# Stepwise mutation of a nanobody against AmpD

The target is the 1,6-anhydro-N-acetylmuramyl-L-alanine amidase AmpD.

Target sequence: MTINQHWLTHATRVISPNYDERPDPLDISLIVIHCISLPQSQFGTPYIDQLFCNTLNPDDDPYFKKIYQLTVSAHLLIKRDGNCIQYVPFDKRAWHAGKSTYQGRERCNDFSVGIELEGTETIAYTDAQYDQLKKVIDSLLTHYPKLSKQHITGHSDIAPDRKTDPGSSFDWHRIK

Starting nanobody, numbered sequentially along the chain: EVQLVESGGGLVQAGGSLRLSCVASGIDTFFEQVAWYRQPPGNERDWVATISTTYPRYADSVKGRFTVSRDNAKNTLYLQMNSLEPEDTATYYCWDFDDDIWGQGTLVTVSS

The two are predicted to dock like this:
């Protein structure tokens, strides 16, 4: 698995409009792990792509009326079967972290890669997801010199008052 | 400290226009994502429009009537409201997504 012009060669490319320039495109120094399922606890749906591409229809589920207005994205989604979708090239700023702080540094979108795992905070993530996530992390660490295994964290860690993902079901030992 | 202050609300007849402003202080430049929300009397806060660094988005109820824009030199977000209807009556709030900060609001009343 390699990175070409800031895109993973094995990921399906679904281009999100929800990105802009990093203040320093050479400062890619944090990986943030998230989880997502739309509708909640349902997998294999097209709705995550629709959310990140601003095409989510608020009439398709009652919960979507609460979120369809959000202008958000992540760099990657790893689905339950381990298939990887990339929405934003890694040198661009995706809009995934919101109000956040990492080791005293605010605005984590500026310097992080956001990776979504299709799942919930209470259901175990799959072996296929962990296997793919390890490969993705290894590729990122090889390509971006400021990334390291010491700087991989959860959304809950950078926004503890607001977010709880990836939750207690995420086994951090699987990515070491 | 980042602060947002809305202004430009008031009483207007149906079919009229208003321009709202949201001035940010405590930063060198305006935020990457800012939005307008509105809260009709006795109701929940509803999304109106968002402007990112690249493009605007609008709620269906205001599309074609409202225009959001920004002036980074003045750290100001604008909402041009045309063809106003009584159902547009609300307190209008500016919201910075990245810092999760709201303004105090400005009241718009549209009379029939």
């Amino acid at each position: 698995m390699t990175i070409n012009q800031h895109w993973l060669t094995h990921a399906t490319r679904v281009i999100s409009p929800n990105y802009d320039e990093r203040p320093d495109p050479l400062d890619i120094s944090l990986i943030v792990i998230h989880c997502i399922s739309l509708p909640q606890s349902q997998f294999g749906t097209p709705y995550i792509d629709q959310l990140f591409c601003n095409t989510l229809n608020p009439d398709d589920d009652p919960y979507f009326k609460k979120i369809y207005q959000l202008t958000v994205s992540a760099h990657l989604l790893i689905k339950r079967d381990g298939n990887c979708i990339q929405y934003v090239p890694f040198d661009k700023r995706a809009w995934h972290a919101g109000k956040s702080t990492y080791q005293g540094r605010e605005r984590c979108n500026d310097f992080s890669v956001g990776i979504e795992l299709e799942g919930t905070e209470t259901i175990a993530y799959t072996d296929a997801q962990y296997d793919q996530l390890k490969k993705v992390i290894d590729s990122l660490l090889t390509h971006y010199p400021k990334l390291s295994k010491q700087h991989i964290t959860g959304h809950s860690d950078i926004a503890p008052d607001r977010k709880t993902d990836p939750g207690s079901s995420f086994d951090w030992h699987r990515i070491k | 400290e980042v602060q947002l202050v809305e202004s430009g609300g008031g009483l207007v007849q149906a079919g009229g226009s208003l321009r709202l402003s949201c001035v940010a202080s405590g930063i060198d430049t305006f935020f990457e994502q800012v939005a307008w929300y509105r809260q009709p009397p006795g109701n929940e806060r509803d999304w109106v429009a968002t402007i990112s660094t690249t493009y605007p988005r609008y709620a269906d109820s205001v599309k074609g009537r409202f225009t959001v824009s920004r002036d980074n030199a003045k750290n100001t977000l604008y909402l041009q409201m045309n063809s106003l209807e009584p159902e547009d009556t609300a307190t209008y709030y500016c919201w910075d997504f990245d810092d999760d900060i709201w303004g105090q609001g400005t009241l718009v009343t549209v009379s029939s």

The structures and effects below are a model's predictions, plausible but untested by experiment.

## Step 1: Positions 53 and 97

Mutating threonine 53 to serine in CDR2 and phenylalanine 97 to tyrosine in CDR3 made the modelled interaction stronger, and this variant became the parent sequence. Ser53 kept the hydrogen bond to the target's Asp20 and also touched its Trp95, while residue 97 moved from the target's Val72 to Leu70. The nanobody settled differently, bringing its Phe30 and Glu32 against the target's Arg107, so neither mutation alone can be credited.

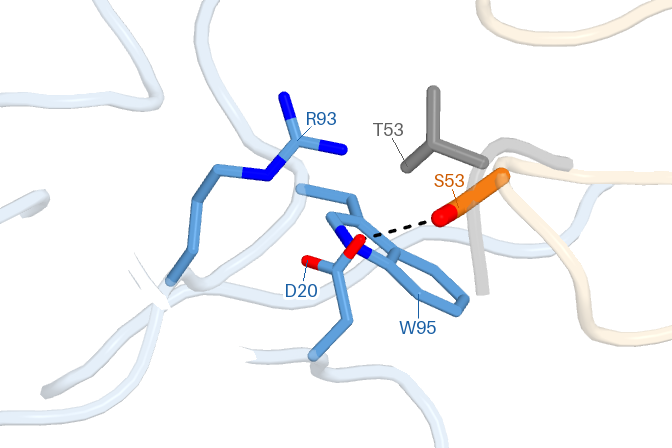
Threonine 53 to serine near target Asp20, Arg93 and Trp95, with the old side chain overlaid in gray, the new in orange and target residues in blue. In every panel, a dashed line is a polar contact in that particular model; the description keeps to bonds found in a majority of the models.

## Step 2: Positions 32, 52 and 53

Changing glutamate 32 to isoleucine in CDR1, serine 52 to glycine and serine 53 to tryptophan was computed to be strongly unfavorable. Ile32 could not replace the salt bridges to the target's Arg93 and Arg107, and Gly52 lost contact with its Thr71 and Trp95. Trp53 touched that tryptophan but no longer bonded to Asp20. Any of these losses may have contributed.

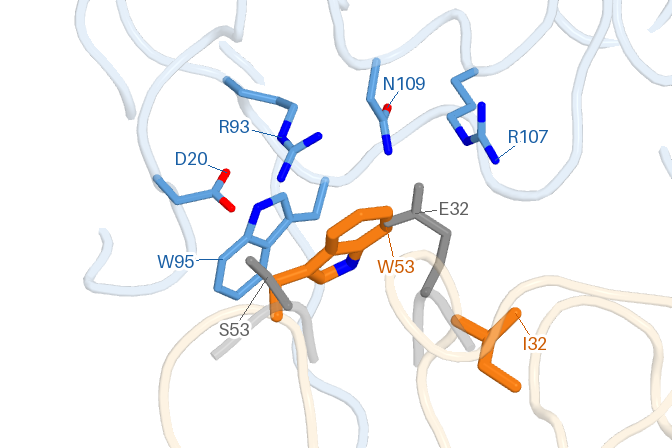
Serine 53 to tryptophan and glutamate 32 to isoleucine, with target Asp20, Arg93, Trp95 and Arg107.

## Step 3: Positions 50 and 97

With threonine 50 to arginine in CDR2 and tyrosine 97 to alanine, the modelled interaction became far weaker. No reliable placement emerged. In the parent sequence, Thr50 hydrogen-bonded to the target's Gln69 backbone and Tyr97 rested against its Leu70. Arginine may have been too long, or alanine too small.

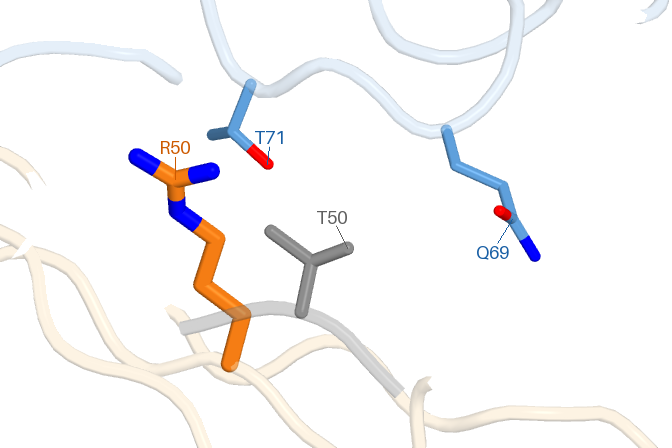
Threonine 50 to arginine, with target Gln69 and Thr71.

## Step 4: Position 50

Threonine 50 to glutamine was computed to be highly unfavorable. Gln50 kept the bond to the target's Gln69 backbone and added one to Thr71, but the nanobody's Phe30 left the target's Arg107 and its Glu32 lost the bridge to Arg93. The longer side chain may have gained locally while disturbing the fit elsewhere.

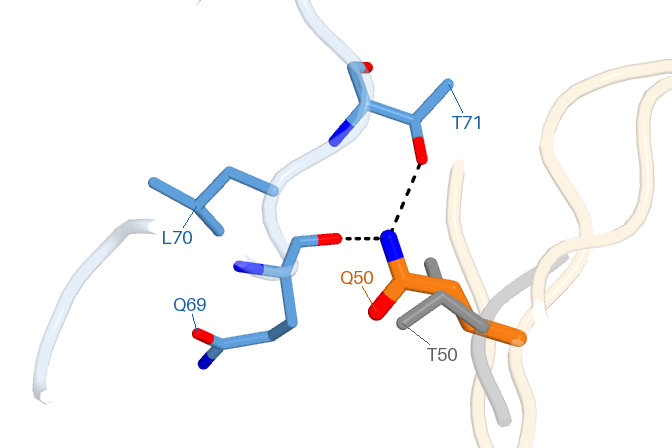
Threonine 50 to glutamine, with target Gln69, Leu70 and Thr71.

## Step 5: Positions 30 and 53

The modelled interaction weakened after phenylalanine 30 to glutamine in CDR1 and serine 53 to valine. Gln30 lost the contact the ring had made with the target's Arg107. Val53 still touched the target's Asp20 and Trp95 but had no hydroxyl to bond with the aspartate. Either loss could have mattered.

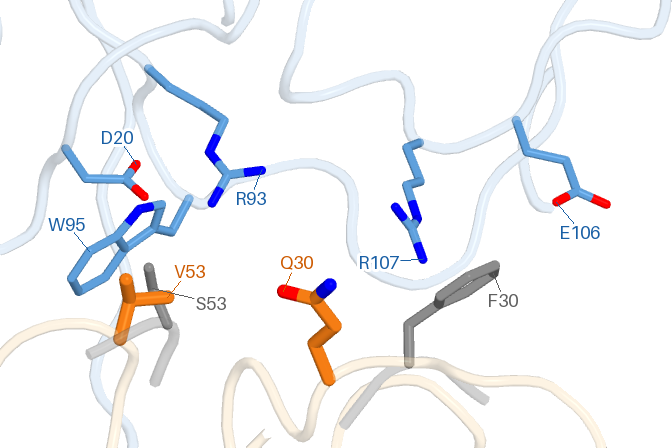
Serine 53 to valine and phenylalanine 30 to glutamine, with target Asp20, Trp95 and Arg107.

## Step 6: Positions 52, 97 and 98

Serine 52 to lysine, tyrosine 97 to aspartate and aspartate 98 to glutamate together proved very unfavorable in the model. Lys52 gained a bond to the target's Thr71 backbone, but the nanobody's Gln33 lost its own. Asp97 abandoned the target's Leu70, a poor partner for a charge, and Glu98 lost the hydrogen bond to the target's Lys99 backbone.

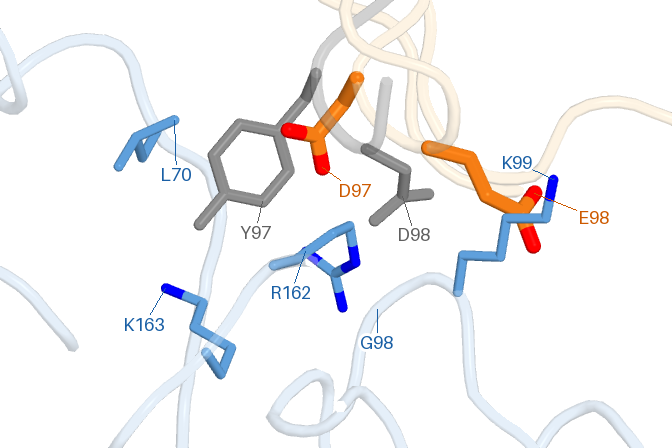
Aspartate 98 to glutamate and tyrosine 97 to aspartate, with target Leu70, Gly98 and Lys99.

## Step 7: Positions 30 and 50

Phenylalanine 30 to valine with threonine 50 to isoleucine left the modelled interaction essentially unchanged, and the parent sequence was retained. Val30 only grazed the target's Arg107, while Ile50 traded a hydrogen bond for nonpolar contact with the target's Gln69 and Leu70. Position 50 may therefore depend more on a compact, branched shape than on hydrogen bonding.

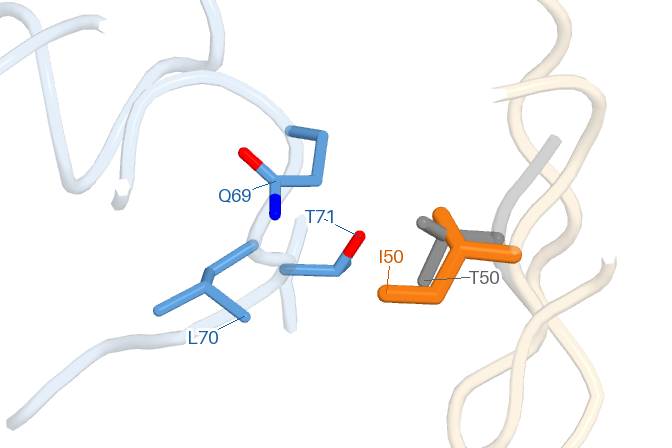
Threonine 50 to isoleucine, with target Gln69, Leu70 and Thr71.

## Step 8: Positions 30 and 95

Mutating phenylalanine 30 to glutamate and the nanobody's tryptophan 95 to methionine, in CDR3, was computed to be unfavorable. Despite its complementary charge, Glu30 did not engage the target's Arg107, and Met95 lost the tryptophan's contact with the target's Leu70. The nanobody's Thr50 and Asp98 also lost hydrogen bonds, suggesting a wider loosening.

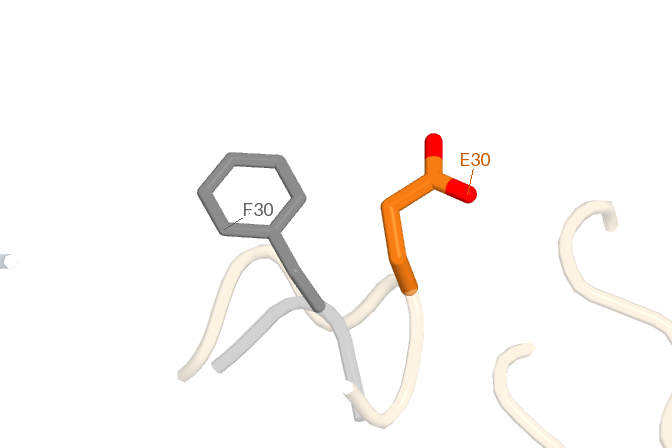
Phenylalanine 30 to glutamate, overlaid, with no target residue near enough to draw.

## Step 9: Positions 30 and 98

Phenylalanine 30 to valine with aspartate 98 to threonine made the modelled interaction much weaker. Val30 lost the target's Arg107. Thr98 bonded to the target's Lys99 backbone to backbone, but lacked aspartate's close fit against Gly98 and Lys99. Since Val30 was tolerated in step 7, Thr98 is the likelier cause, although Ile50 could have compensated there.

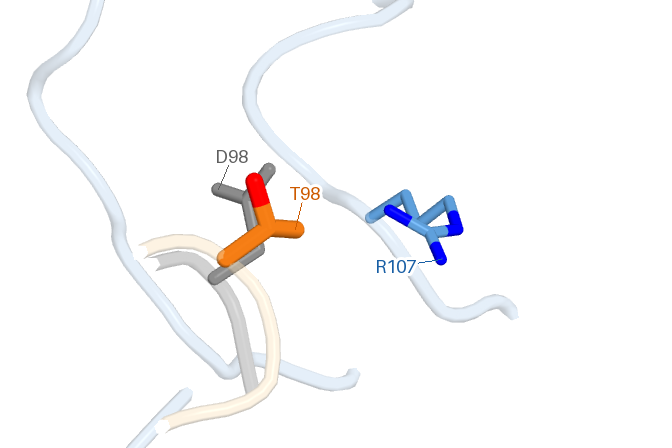
Aspartate 98 to threonine, overlaid, with target Arg107.

## Step 10: Positions 33 and 57

The model gave a weaker interaction for glutamine 33 to phenylalanine in CDR1 with arginine 57 to leucine in CDR2. Phe33 touched the target's Val72 instead of bonding to the Thr71 backbone. Leu57 preserved contact with the target's Asn54, Gln69 and Thr71, but lost arginine's hydrogen bonds to Thr71 and the backbone of Tyr68, Gln69 and Leu70. This loop appears to need hydrogen-bond donors.

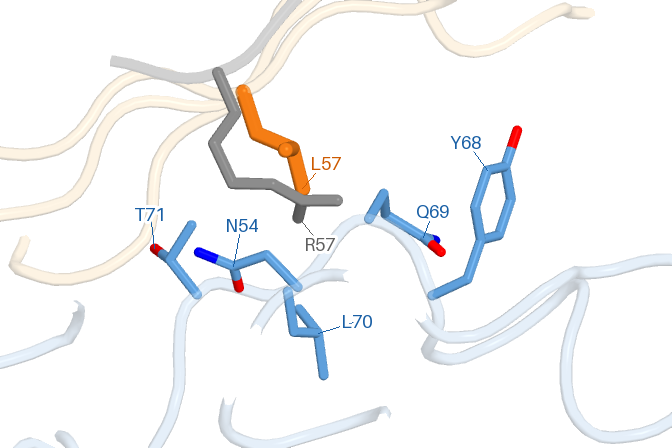
Arginine 57 to leucine, with target Asn54, Tyr68, Gln69, Leu70 and Thr71.

## Step 11: Position 52

Serine 52 to leucine was computed to be favorable and gave the next parent sequence. Leu52 met the same target residues, Thr71 and Trp95, probably covering them better with its larger nonpolar surface. The nanobody's Tyr55 also reached the target's Asp20. The contacts of Phe30 with Arg107 and the hydrogen bond of Ser53 to Asp20 disappeared, so neither seems essential.

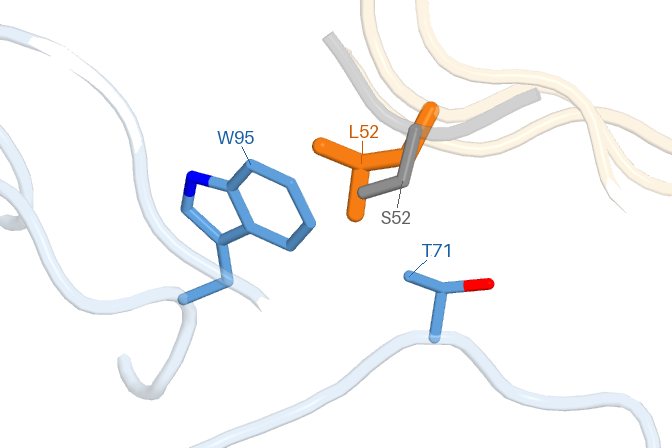
Serine 52 to leucine, with target Thr71 and Trp95.

## Step 12: Positions 32, 55 and 56

Glutamate 32 to asparagine, with tyrosine 55 to leucine and proline 56 to isoleucine in CDR2, strengthened the modelled interaction, and all were carried forward. Asn32 exchanged the salt bridges for a hydrogen bond to the target's Arg93 and contact with its Trp95. Leu55 touched the target's Pro17, whereas tyrosine had met Asp20 and Trp95. Ile56, like proline, made no lasting contact. The nanobody repositioned, bringing its Gln33 and Tyr97 against the target's Trp95 too. Closer enclosure of that ring may explain the combined gain.

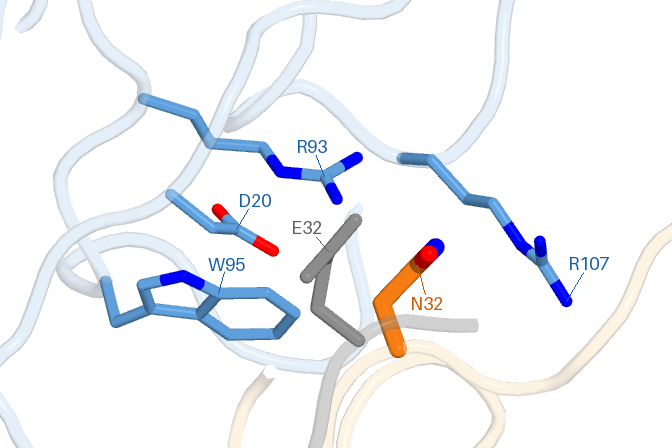
Glutamate 32 to asparagine, overlaid, with target Asp20, Arg93, Trp95 and Arg107.

## Step 13: Positions 33 and 98

Glutamine 33 to tyrosine and aspartate 98 to lysine were computed to be severely unfavorable. The model could not place this variant with confidence. Gln33 had bonded to the target's Thr71 backbone, and Asp98 had lain against its Trp95 and Arg107. Crowding by tyrosine or repulsion between lysine and Arg107 are possible causes.

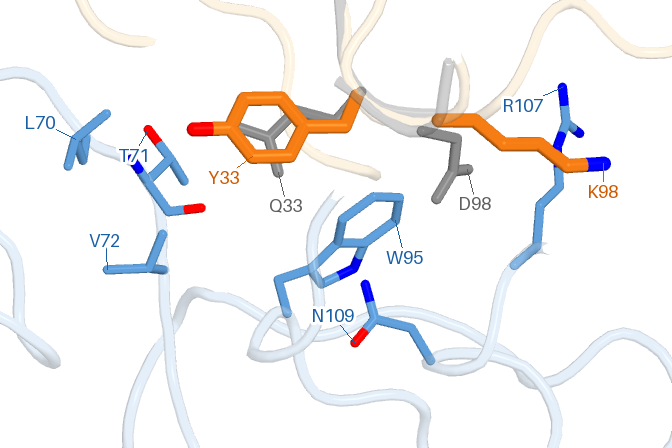
Glutamine 33 to tyrosine and aspartate 98 to lysine, laid onto the parent complex, with target Thr71, Trp95 and Arg107.

## Step 14: Positions 29 and 57

After threonine 29 to valine in CDR1 and arginine 57 to aspartate, the modelled interaction weakened sharply. The binding arrangement became uncertain. Valine lacks the hydroxyl with which Thr29 bonded to the target's Arg107, and aspartate cannot donate hydrogen bonds to the backbone carbonyls that probably held Arg57.

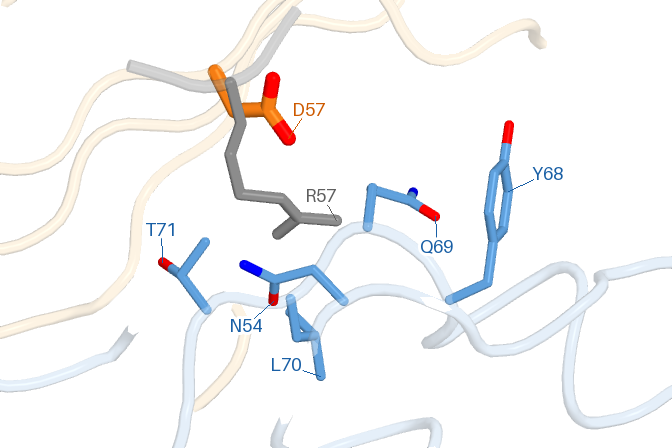
Arginine 57 to aspartate, with target Asn54, Tyr68, Gln69, Leu70 and Thr71.

## Step 15: Positions 52 and 55

Leucine 52 to tyrosine with leucine 55 to isoleucine was computed to be deeply unfavorable. Tyr52 kept the target's Thr71 and Trp95 but lost Asn18 and Asp20, which leucine had reached since step 12. Ile55 touched both Pro17 and Trp95 of the target, while the nanobody's Asn32 and Tyr97 lost that tryptophan. The new shapes may have disrupted the fit around it.

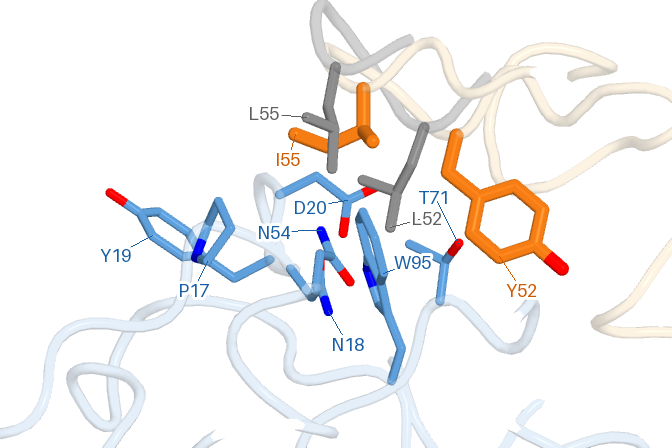
Leucine 52 to tyrosine and leucine 55 to isoleucine, with target Pro17, Asn18, Asp20, Thr71 and Trp95.

## What the predictions favor

The best design came from step 12, with a confidently modelled interaction far stronger than at the start. It carried the new residues Asn32, Leu52, Ser53, Leu55, Ile56 and Tyr97.

Final sequence: EVQLVESGGGLVQAGGSLRLSCVASGIDTFFNQVAWYRQPPGNERDWVATILSTLIRYADSVKGRFTVSRDNAKNTLYLQMNSLEPEDTATYYCWDYDDDIWGQGTLVTVSS

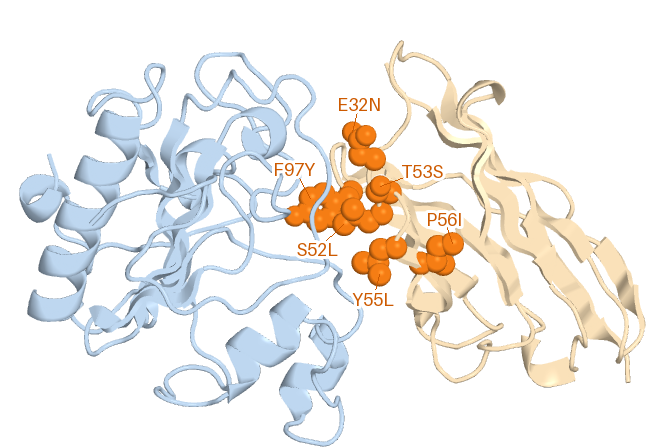
The final complex, with AmpD in pale blue, the nanobody in pale orange and mutated side chains as orange spheres.

The predictions favored surrounding the target's Trp95 with the nanobody's Asn32, Gln33, Leu52, Tyr97 and Asp98. Leucine at 52 had the clearest individual support, and Leu55 added a nonpolar contact with the target's Pro17. The target's loop from Tyr68 to Thr71 suited the hydrogen-bond donors Arg57 and Gln33. Its Arg93 and Arg107 suited polar or acidic partners: Asn32 for the former, and Thr29, Asp98 and Asp99 for the latter.

The predictions argued against long polar side chains at position 50. Mostly on the evidence of combined mutations, they also disfavored aromatics at 33, glycine, lysine or tyrosine at 52, and replacing Arg57, Tyr97 or Asp98. Preserving the overall fit appeared to matter more than adding any one hydrogen bond.